Scientist: The target is an MmcQ/YjbR family DNA-binding protein from Gemmatimonadota: MSAADLPADAGPPADRNALDRVRAICLSLPEAFEQAAWGEPTFRVRKKIFAMHASAGTHHGRGRDGLWCAAPVGVQQMLVRARPDAYFIPPYVGVKGWIGIHIDAVDDAELRGLIIQSYCRIAPRKLQALVED

The starting binder is an antibody Fv: VH: EVQLQESGPSLVKPSQTLSLTCSVTGDSITSGLWSWIRKFPGNKLEYMGYIYYDGSTFYHPSLKSRISITRDTSKNQHYLQLSSVTTEDTATYYCANYYSDYWGEGTLVTVSA VL: DIVLTQSPATLSVTPGDSVSLSCRASQSVSFALHWYQQKSHESPRLLIKYRKALVSGIPSRFSGSGSGTDFTLSINSVETEDFGMYFCQQRYTLLATFGGGTKLEIK

Co-folded model of the target and the binder:
Amino acid sequence: MSAADLPADAGPPADRNALDRVRAICLSLPEAFEQAAWGEPTFRVRKKIFAMHASAGTHHGRGRDGLWCAAPVGVQQMLVRARPDAYFIPPYVGVKGWIGIHIDAVDDAELRGLIIQSYCRIAPRKLQALVED
Amino acid sequence: EVQLQESGPSLVKPSQTLSLTCSVTGDSITSGLWSWIRKFPGNKLEYMGYIYYDGSTFYHPSLKSRISITRDTSKNQHYLQLSSVTTEDTATYYCANYYSDYWGEGTLVTVSA
Amino acid sequence: DIVLTQSPATLSVTPGDSVSLSCRASQSVSFALHWYQQKSHESPRLLIKYRKALVSGIPSRFSGSGSGTDFTLSINSVETEDFGMYFCQQRYTLLATFGGGTKLEIK
């Protein structure tokens, strides 16, 4: 059985393509869309990026697929300190408090929670209401 | 306004390959995510697969061994190929965007000897 | 696969009645549940997205509710144009799935 044959949001997440896990979550969000920037997928709502994929083969990925998400004040430092195996300070947006996620180190529930948190910091309030309820 | 139209043969013999074209106007197929969906007799709807803006694909696991979705960006078209068909593949075939707010008119494909 | 079970399979009503159509998911799909209408010889039409957001151009007699595993489409005062098939759809997982449908027909 290939990774494509596994249930999308159940079973072992490590066997599925990292980008497919991110796409399932991001594209389920109201008005979210995927658009390339500098050869990497970005996920946007009303033109603003709420998640950015960093491929394993790039400098930013350092051999592991990463996802950069907005986070509330103080959450970046807390996550990196508590779980440096899973979280890092991403380039460029790290100074704004964004969190870098090693996608292979988190399950779908944790990934979904971080993506939704980022989305709700970026999206207009009427769209937030569709996902927070 | 975005419009989608399916085209291709309406009759296919068992063991042959079903081939359909989706022509898209009013939007570029390189902006977003496009899908093939089929409706069986008895009103069962099934997503078959998606093609992303960069040409990569995702397929329904039960179809993975015999499905191919491809595109020609210069014609703004994407294509469905389903090999080794049986009578169980008789269905109305639709193309749609992923969010499924734009659908083609659908084309009935009958698989029979 | 996430299985969506719609009930009833058929609902026979008189115009002016108010009705509720059920969709139950085999596991939580959170907010990612959508509703479609399909009339005879037409393509499906999106009615409601994300449980409760009415699509532009859809009459306000349609409404949606629920979360997690149990979802409802309500039609207040059914009109003759409303008869047809109704499908729920989840896009919580990458493989989107549809329910088996409810046929709304004239009594």

Where does it sit?

Colleague: It spans the target's Asp20–Ser28 helical stretch, the following loop and strand, and helical residues Arg112, Ile116, Leu130 and Val131. H: and L: mark the antibody's heavy and light chains, each numbered sequentially; unprefixed residues are the target's. All structures and effects here are computed, not measured.

Scientist: What about H:Tyr53→Phe/L:Tyr92→Val? H:Tyr53 hydrogen-bonds to Glu34 and lies against Ala36; L:Tyr92 hydrogen-bonds to Arg112.

Colleague: Computed binding goes down, with no reliable pose to inspect. Phenylalanine lacks a hydroxyl for Glu34, and valine has less reach, so either could contribute.

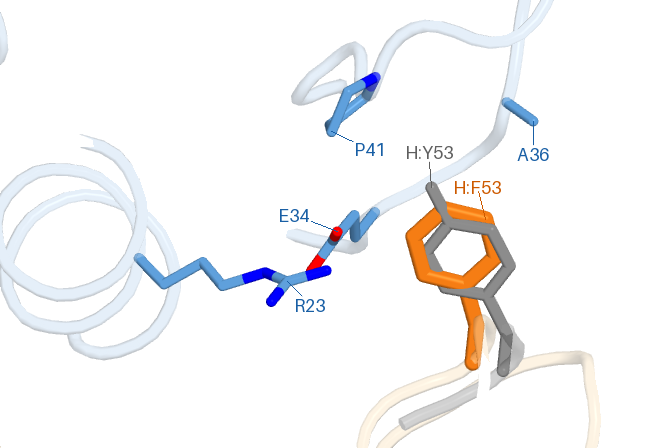
H:Tyr53→Phe near Glu34 and Ala36, with the old side chain gray, the new orange and target residues blue. Throughout, dashed lines are the polar contacts of just the one model drawn; a bond that most other predictions lack is treated as absent in the text.

Scientist: And H:Tyr52→Arg/H:Asp54→Thr? Both meet Arg23, the tyrosine by packing and the aspartate through a salt bridge.

Colleague: The pair is predicted to be harmful, and placement becomes uncertain. Adding positive charge while removing negative charge probably suits Arg23 poorly.

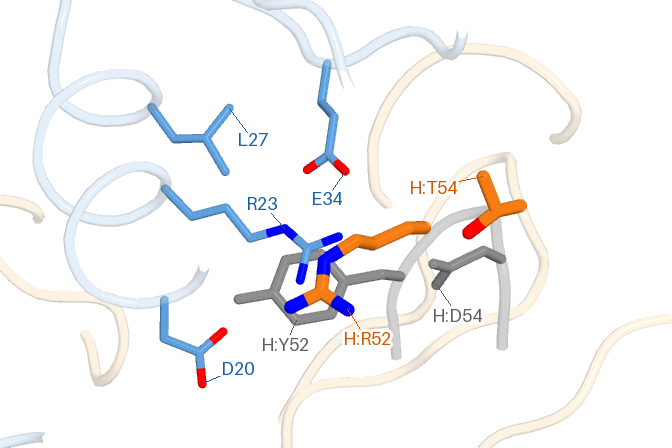
H:Tyr52→Arg/H:Asp54→Thr beside Arg23 and Glu34.

Scientist: Take L:Phe31→Tyr/L:Arg51→Trp/L:Arg91→Phe. L:Phe31 nestles against Leu29, Ile116 and Val131, L:Arg51 hydrogen-bonds to Leu130's backbone, and L:Arg91 grazes Ser28.

Colleague: Computed binding goes down sharply. Without a trustworthy pose, I can only suspect a hydroxyl intruding on a hydrophobic patch, or a lost backbone bond.

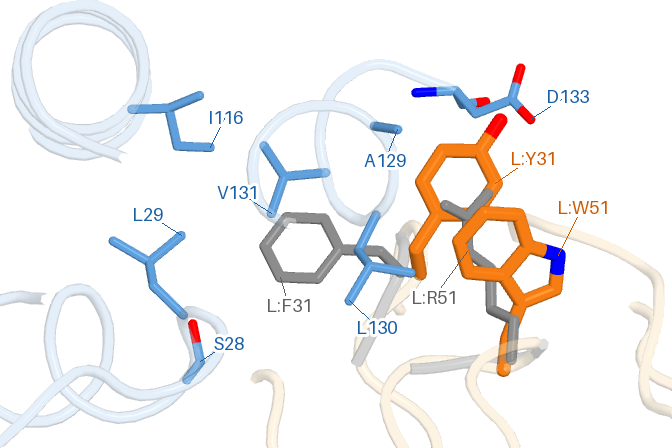
L:Phe31→Tyr/L:Arg51→Trp near Leu29, Ile116 and Leu130.

Scientist: How does H:Tyr52→Ala/L:Leu94→Gln fare? The tyrosine covers Arg23, and the leucine rests on Asp20 and Ala24.

Colleague: It is predicted to be very harmful, leaving the docking unresolved. Both mutations remove nonpolar surface that probably helps cover this helix.

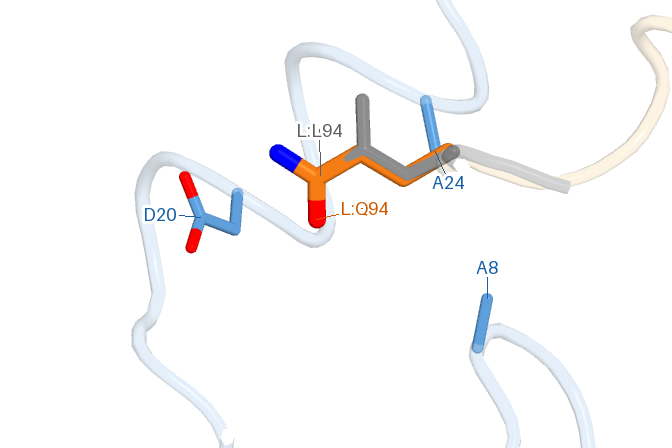
L:Leu94→Gln beside Asp20 and Ala24.

Scientist: What of H:Tyr52→Trp/L:Tyr92→Phe, where the old rings contact Arg23 and Arg112 respectively?

Colleague: Computed binding goes up, making this candidate the incumbent. H:Trp52 still covers Arg23 and adds a hydrogen bond to Glu34, something its ring NH permits. L:Phe92 stays against Arg112 without the hydrogen bonds, and H:Asp54 loses its salt bridge. The new bond may outweigh those losses, though neither mutation is isolated.

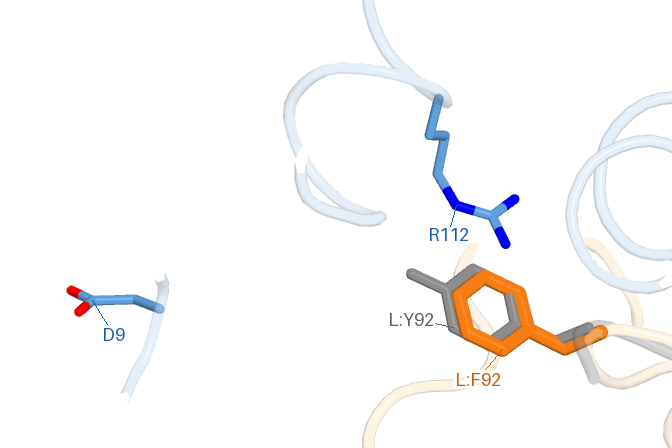
L:Tyr92→Phe with Arg112 and Asp9.

Scientist: From there, consider L:Phe31→Asn/L:Tyr50→Arg/L:Phe92→Arg. The phenylalanines touch the hydrophobic patch and Arg112. L:Tyr50 hydrogen-bonds to the Ser28 and Leu29 backbone and leans on Pro30 and Leu130.

Colleague: This is predicted to be severely harmful, and no dependable arrangement emerges. Three rings disappear, and L:Arg92 might repel Arg112.

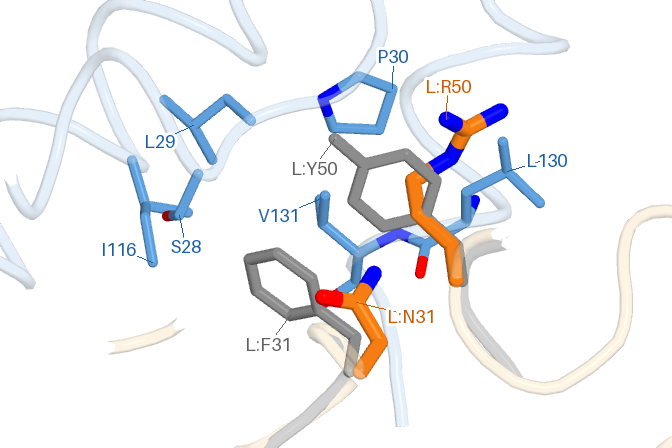
L:Tyr50→Arg/L:Phe31→Asn near Leu29, Pro30 and Ile116.

Scientist: And H:Trp52→Arg/H:Tyr98→Met/L:Tyr50→Leu? The originals contact Arg23 and Glu34, Leu27, and the Ser28–Pro30 stretch, respectively.

Colleague: Computed binding goes down steeply, with the pose in doubt. Leucine cannot supply a side-chain hydrogen bond, and arginine again puts like charge near Arg23; both are plausible costs.

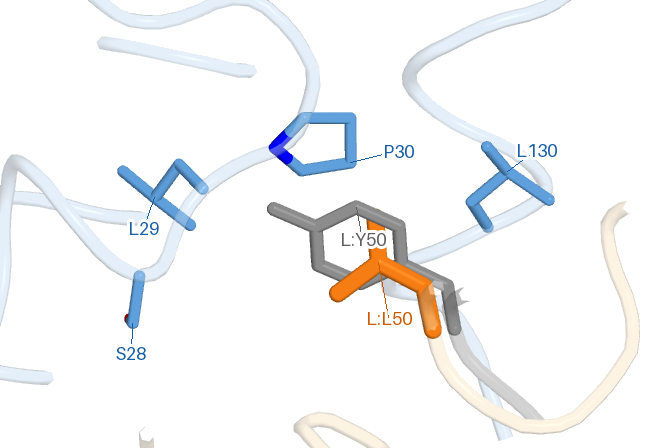
L:Tyr50→Leu beside Ser28, Leu29 and Pro30.

Scientist: What about H:Tyr99→Pro/L:Phe31→Leu? H:Tyr99 hydrogen-bonds to Ala32's backbone, while L:Phe31 covers the hydrophobic patch.

Colleague: The combination is predicted to be very harmful and gives no clear pose. Proline cannot donate a hydrogen bond and may bend the loop; leucine may underfill the patch.

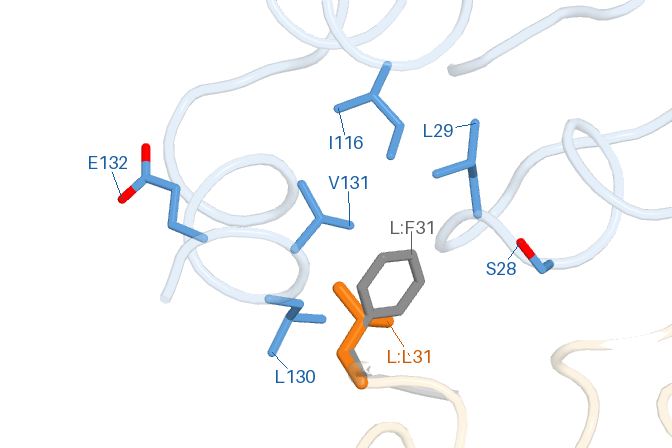
L:Phe31→Leu near Leu29, Ile116 and Val131.

Scientist: Does H:Tyr99→Lys/L:Phe31→Leu, changing those same contacts, behave differently?

Colleague: Computed binding again goes far down, without a settled pose. Lysine can donate hydrogen bonds, so perhaps tyrosine's shape matters, but the shared leucine could explain both results.

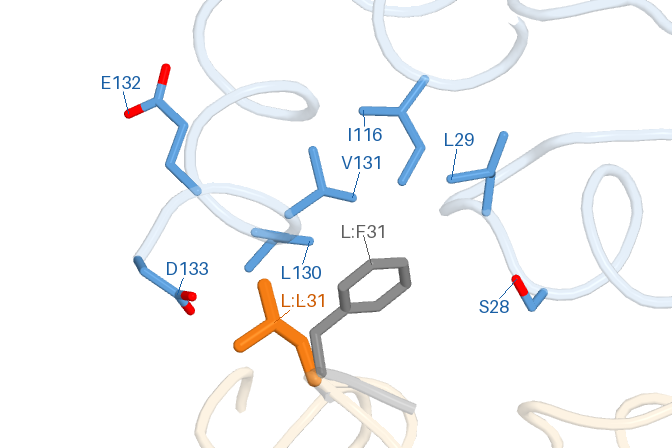
L:Phe31→Leu with Ile116, Leu130 and Val131.

Scientist: Take L:Phe31→Tyr/L:Lys52→Phe. Besides the patch residue, it replaces a lysine that only brushes Ala129 and Leu130.

Colleague: It is predicted to be strongly harmful, and the contacts are uncertain. L:Tyr31 appears in another setback, suggesting the patch dislikes its hydroxyl, although added bulk at L:52 could also interfere.

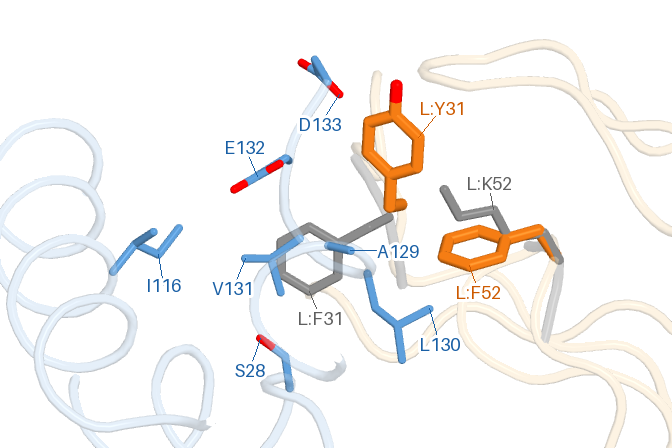
L:Phe31→Tyr/L:Lys52→Phe near Ile116, Ala129 and Leu130.

Scientist: How about H:Phe58→Tyr/L:Tyr50→Phe/L:Arg51→Gln? H:Phe58 skims Asp20, and both light-chain residues hydrogen-bond to target backbone.

Colleague: Computed binding goes down heavily, leaving no credible pose. These modest-looking mutations may release backbone contacts at Ser28, Leu29 and Leu130 together.

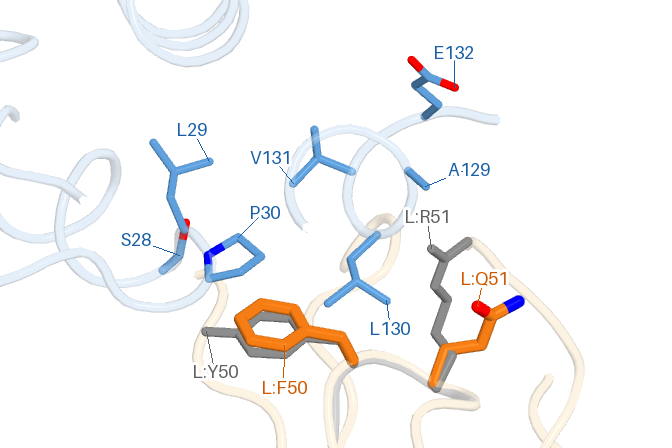
L:Tyr50→Phe/L:Arg51→Gln beside Ser28, Leu29 and Leu130.

Scientist: And H:Tyr53→Arg/L:Tyr50→Phe? These tyrosines bond to Glu34 and the Ser28–Leu29 backbone.

Colleague: That is predicted to be very harmful, with no firm placement. Arginine could pair with Glu34, but Arg23 is nearby, and L:Phe50 again lacks the hydroxyl. Either may be responsible.

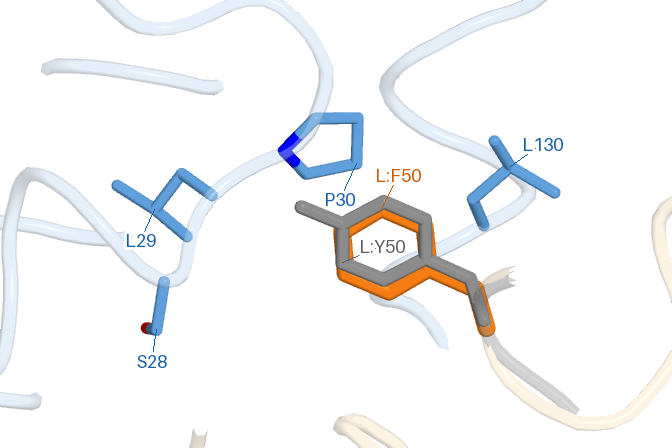
L:Tyr50→Phe with Ser28, Leu29, Pro30 and Leu130.

Scientist: What happens with H:Tyr53→Arg/H:Tyr99→Phe, replacing the partners of Glu34 and Ala32's backbone?

Colleague: Computed binding goes down greatly, and the model cannot place the antibody reliably. Keeping a ring at H:99 does not rescue this pair; its hydroxyl may matter, or H:Arg53 may simply fit badly.

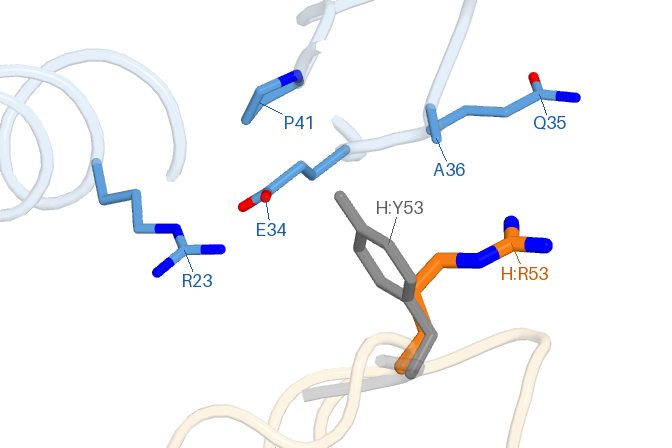
H:Tyr53→Arg near Arg23, Glu34 and Ala36.

Scientist: Consider H:Tyr53→Asn/H:Ser56→Trp/L:Phe31→Pro. The serine just reaches Arg23, while the rings contact Glu34 and the patch.

Colleague: The trio is predicted to be highly harmful, its pose undetermined. Asparagine and proline may fall short of their partners, and tryptophan may crowd Arg23.

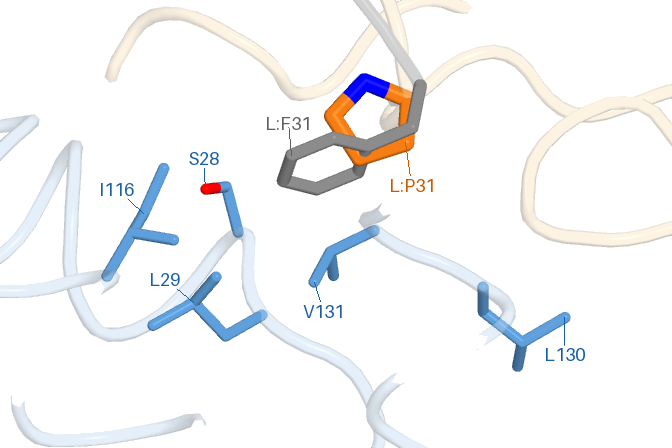
L:Phe31→Pro near Leu29, Ile116 and Val131.

Scientist: And L:Phe31→Ser/L:Arg91→Pro, changing the patch contact and a faint contact with Ser28?

Colleague: Computed binding goes down sharply, with no convincing pose. Serine probably leaves the patch uncovered, and proline could distort the third light-chain loop.

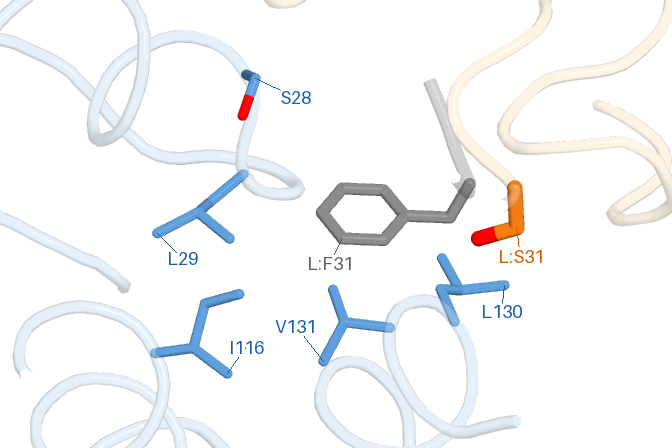
L:Phe31→Ser with Leu29, Ile116 and Val131.

Scientist: What about L:Ala32→Pro/L:Ala96→Met? Neither alanine touches the target consistently.

Colleague: They are predicted to be helpful, and both enter the incumbent. L:Pro32 now rests against Ser28 and may stiffen the loop carrying L:Phe31. L:Met96 makes no lasting target contact, so the interface does not explain any part it plays.

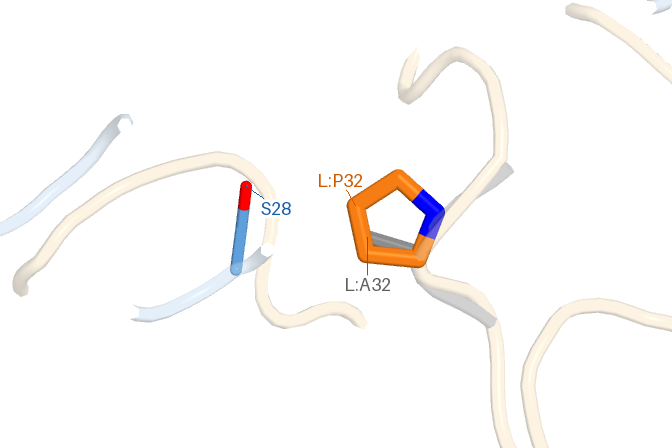
L:Ala32→Pro beside Ser28.

Scientist: How does H:Leu33→Ala/L:Arg91→Ser/L:Phe92→Gln fare? The leucine grazes Leu27, the arginine grazes Ala24 and Ser28, and the phenylalanine lies against Arg112.

Colleague: Computed binding goes up, and all three are kept. H:Ala33 has no stable contact, L:Ser91 keeps the same faint ones, and L:Gln92 only brushes Ala24 and Arg112. Meanwhile H:Asp54 regains its salt bridge with Arg23. Smaller side chains may let the antibody settle better, but the contacts single out no mutation.

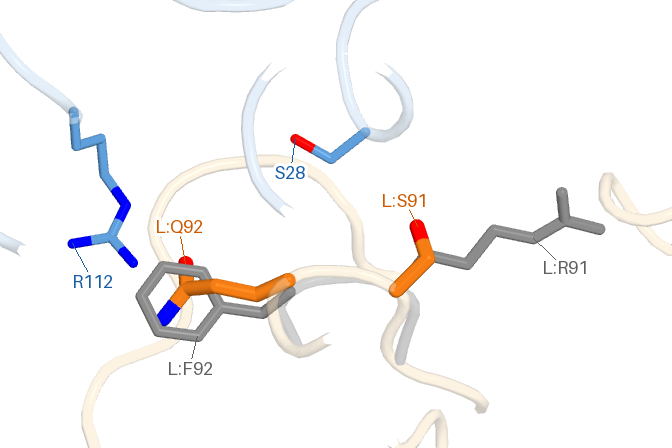
L:Phe92→Gln/L:Arg91→Ser near Arg112 and Ser28.

Scientist: Which design is best overall?

Colleague: That candidate, with a confidently modelled interface and far better predicted binding than the start. It carries H:Leu33→Ala/H:Tyr52→Trp/L:Ala32→Pro/L:Arg91→Ser/L:Tyr92→Gln/L:Ala96→Met: VH: EVQLQESGPSLVKPSQTLSLTCSVTGDSITSGAWSWIRKFPGNKLEYMGYIWYDGSTFYHPSLKSRISITRDTSKNQHYLQLSSVTTEDTATYYCANYYSDYWGEGTLVTVSA VL: DIVLTQSPATLSVTPGDSVSLSCRASQSVSFPLHWYQQKSHESPRLLIKYRKALVSGIPSRFSGSGSGTDFTLSINSVETEDFGMYFCQQSQTLLMTFGGGTKLEIK

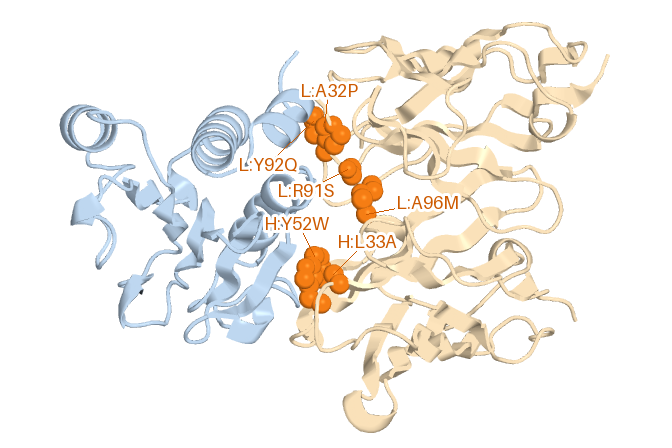
The final complex, target pale blue and binder pale orange, with side chains that differ from the start as orange spheres.

Scientist: So what does this target want?

Colleague: The predictions favor aromatic side chains that both pack and hydrogen-bond: H:Trp52 across Arg23, Leu27 and Glu34, H:Tyr53 at Glu34, and L:Tyr50 and H:Tyr99 at exposed backbone. They favor nonpolar cover from L:Phe31 on Leu29, Ile116 and Val131, L:Leu94 on Asp20 and Ala24, and L:Pro32 on Ser28, with H:Tyr98's ring on Leu27.

Polar partners complete the modelled interface: H:Asp54 and H:Ser56 for Arg23, L:Arg51 for the Leu130 and Glu132 backbone, and framework H:Lys64 for Asp9. Close contact with Arg112 appears dispensable, and L:91 and H:33 can be small.

The predictions argue against positive charge near Arg23, replacing L:Phe31, and stripping hydroxyls from the tyrosines at H:53, H:99 and L:50. Every candidate combines mutations, so each preference remains an inference.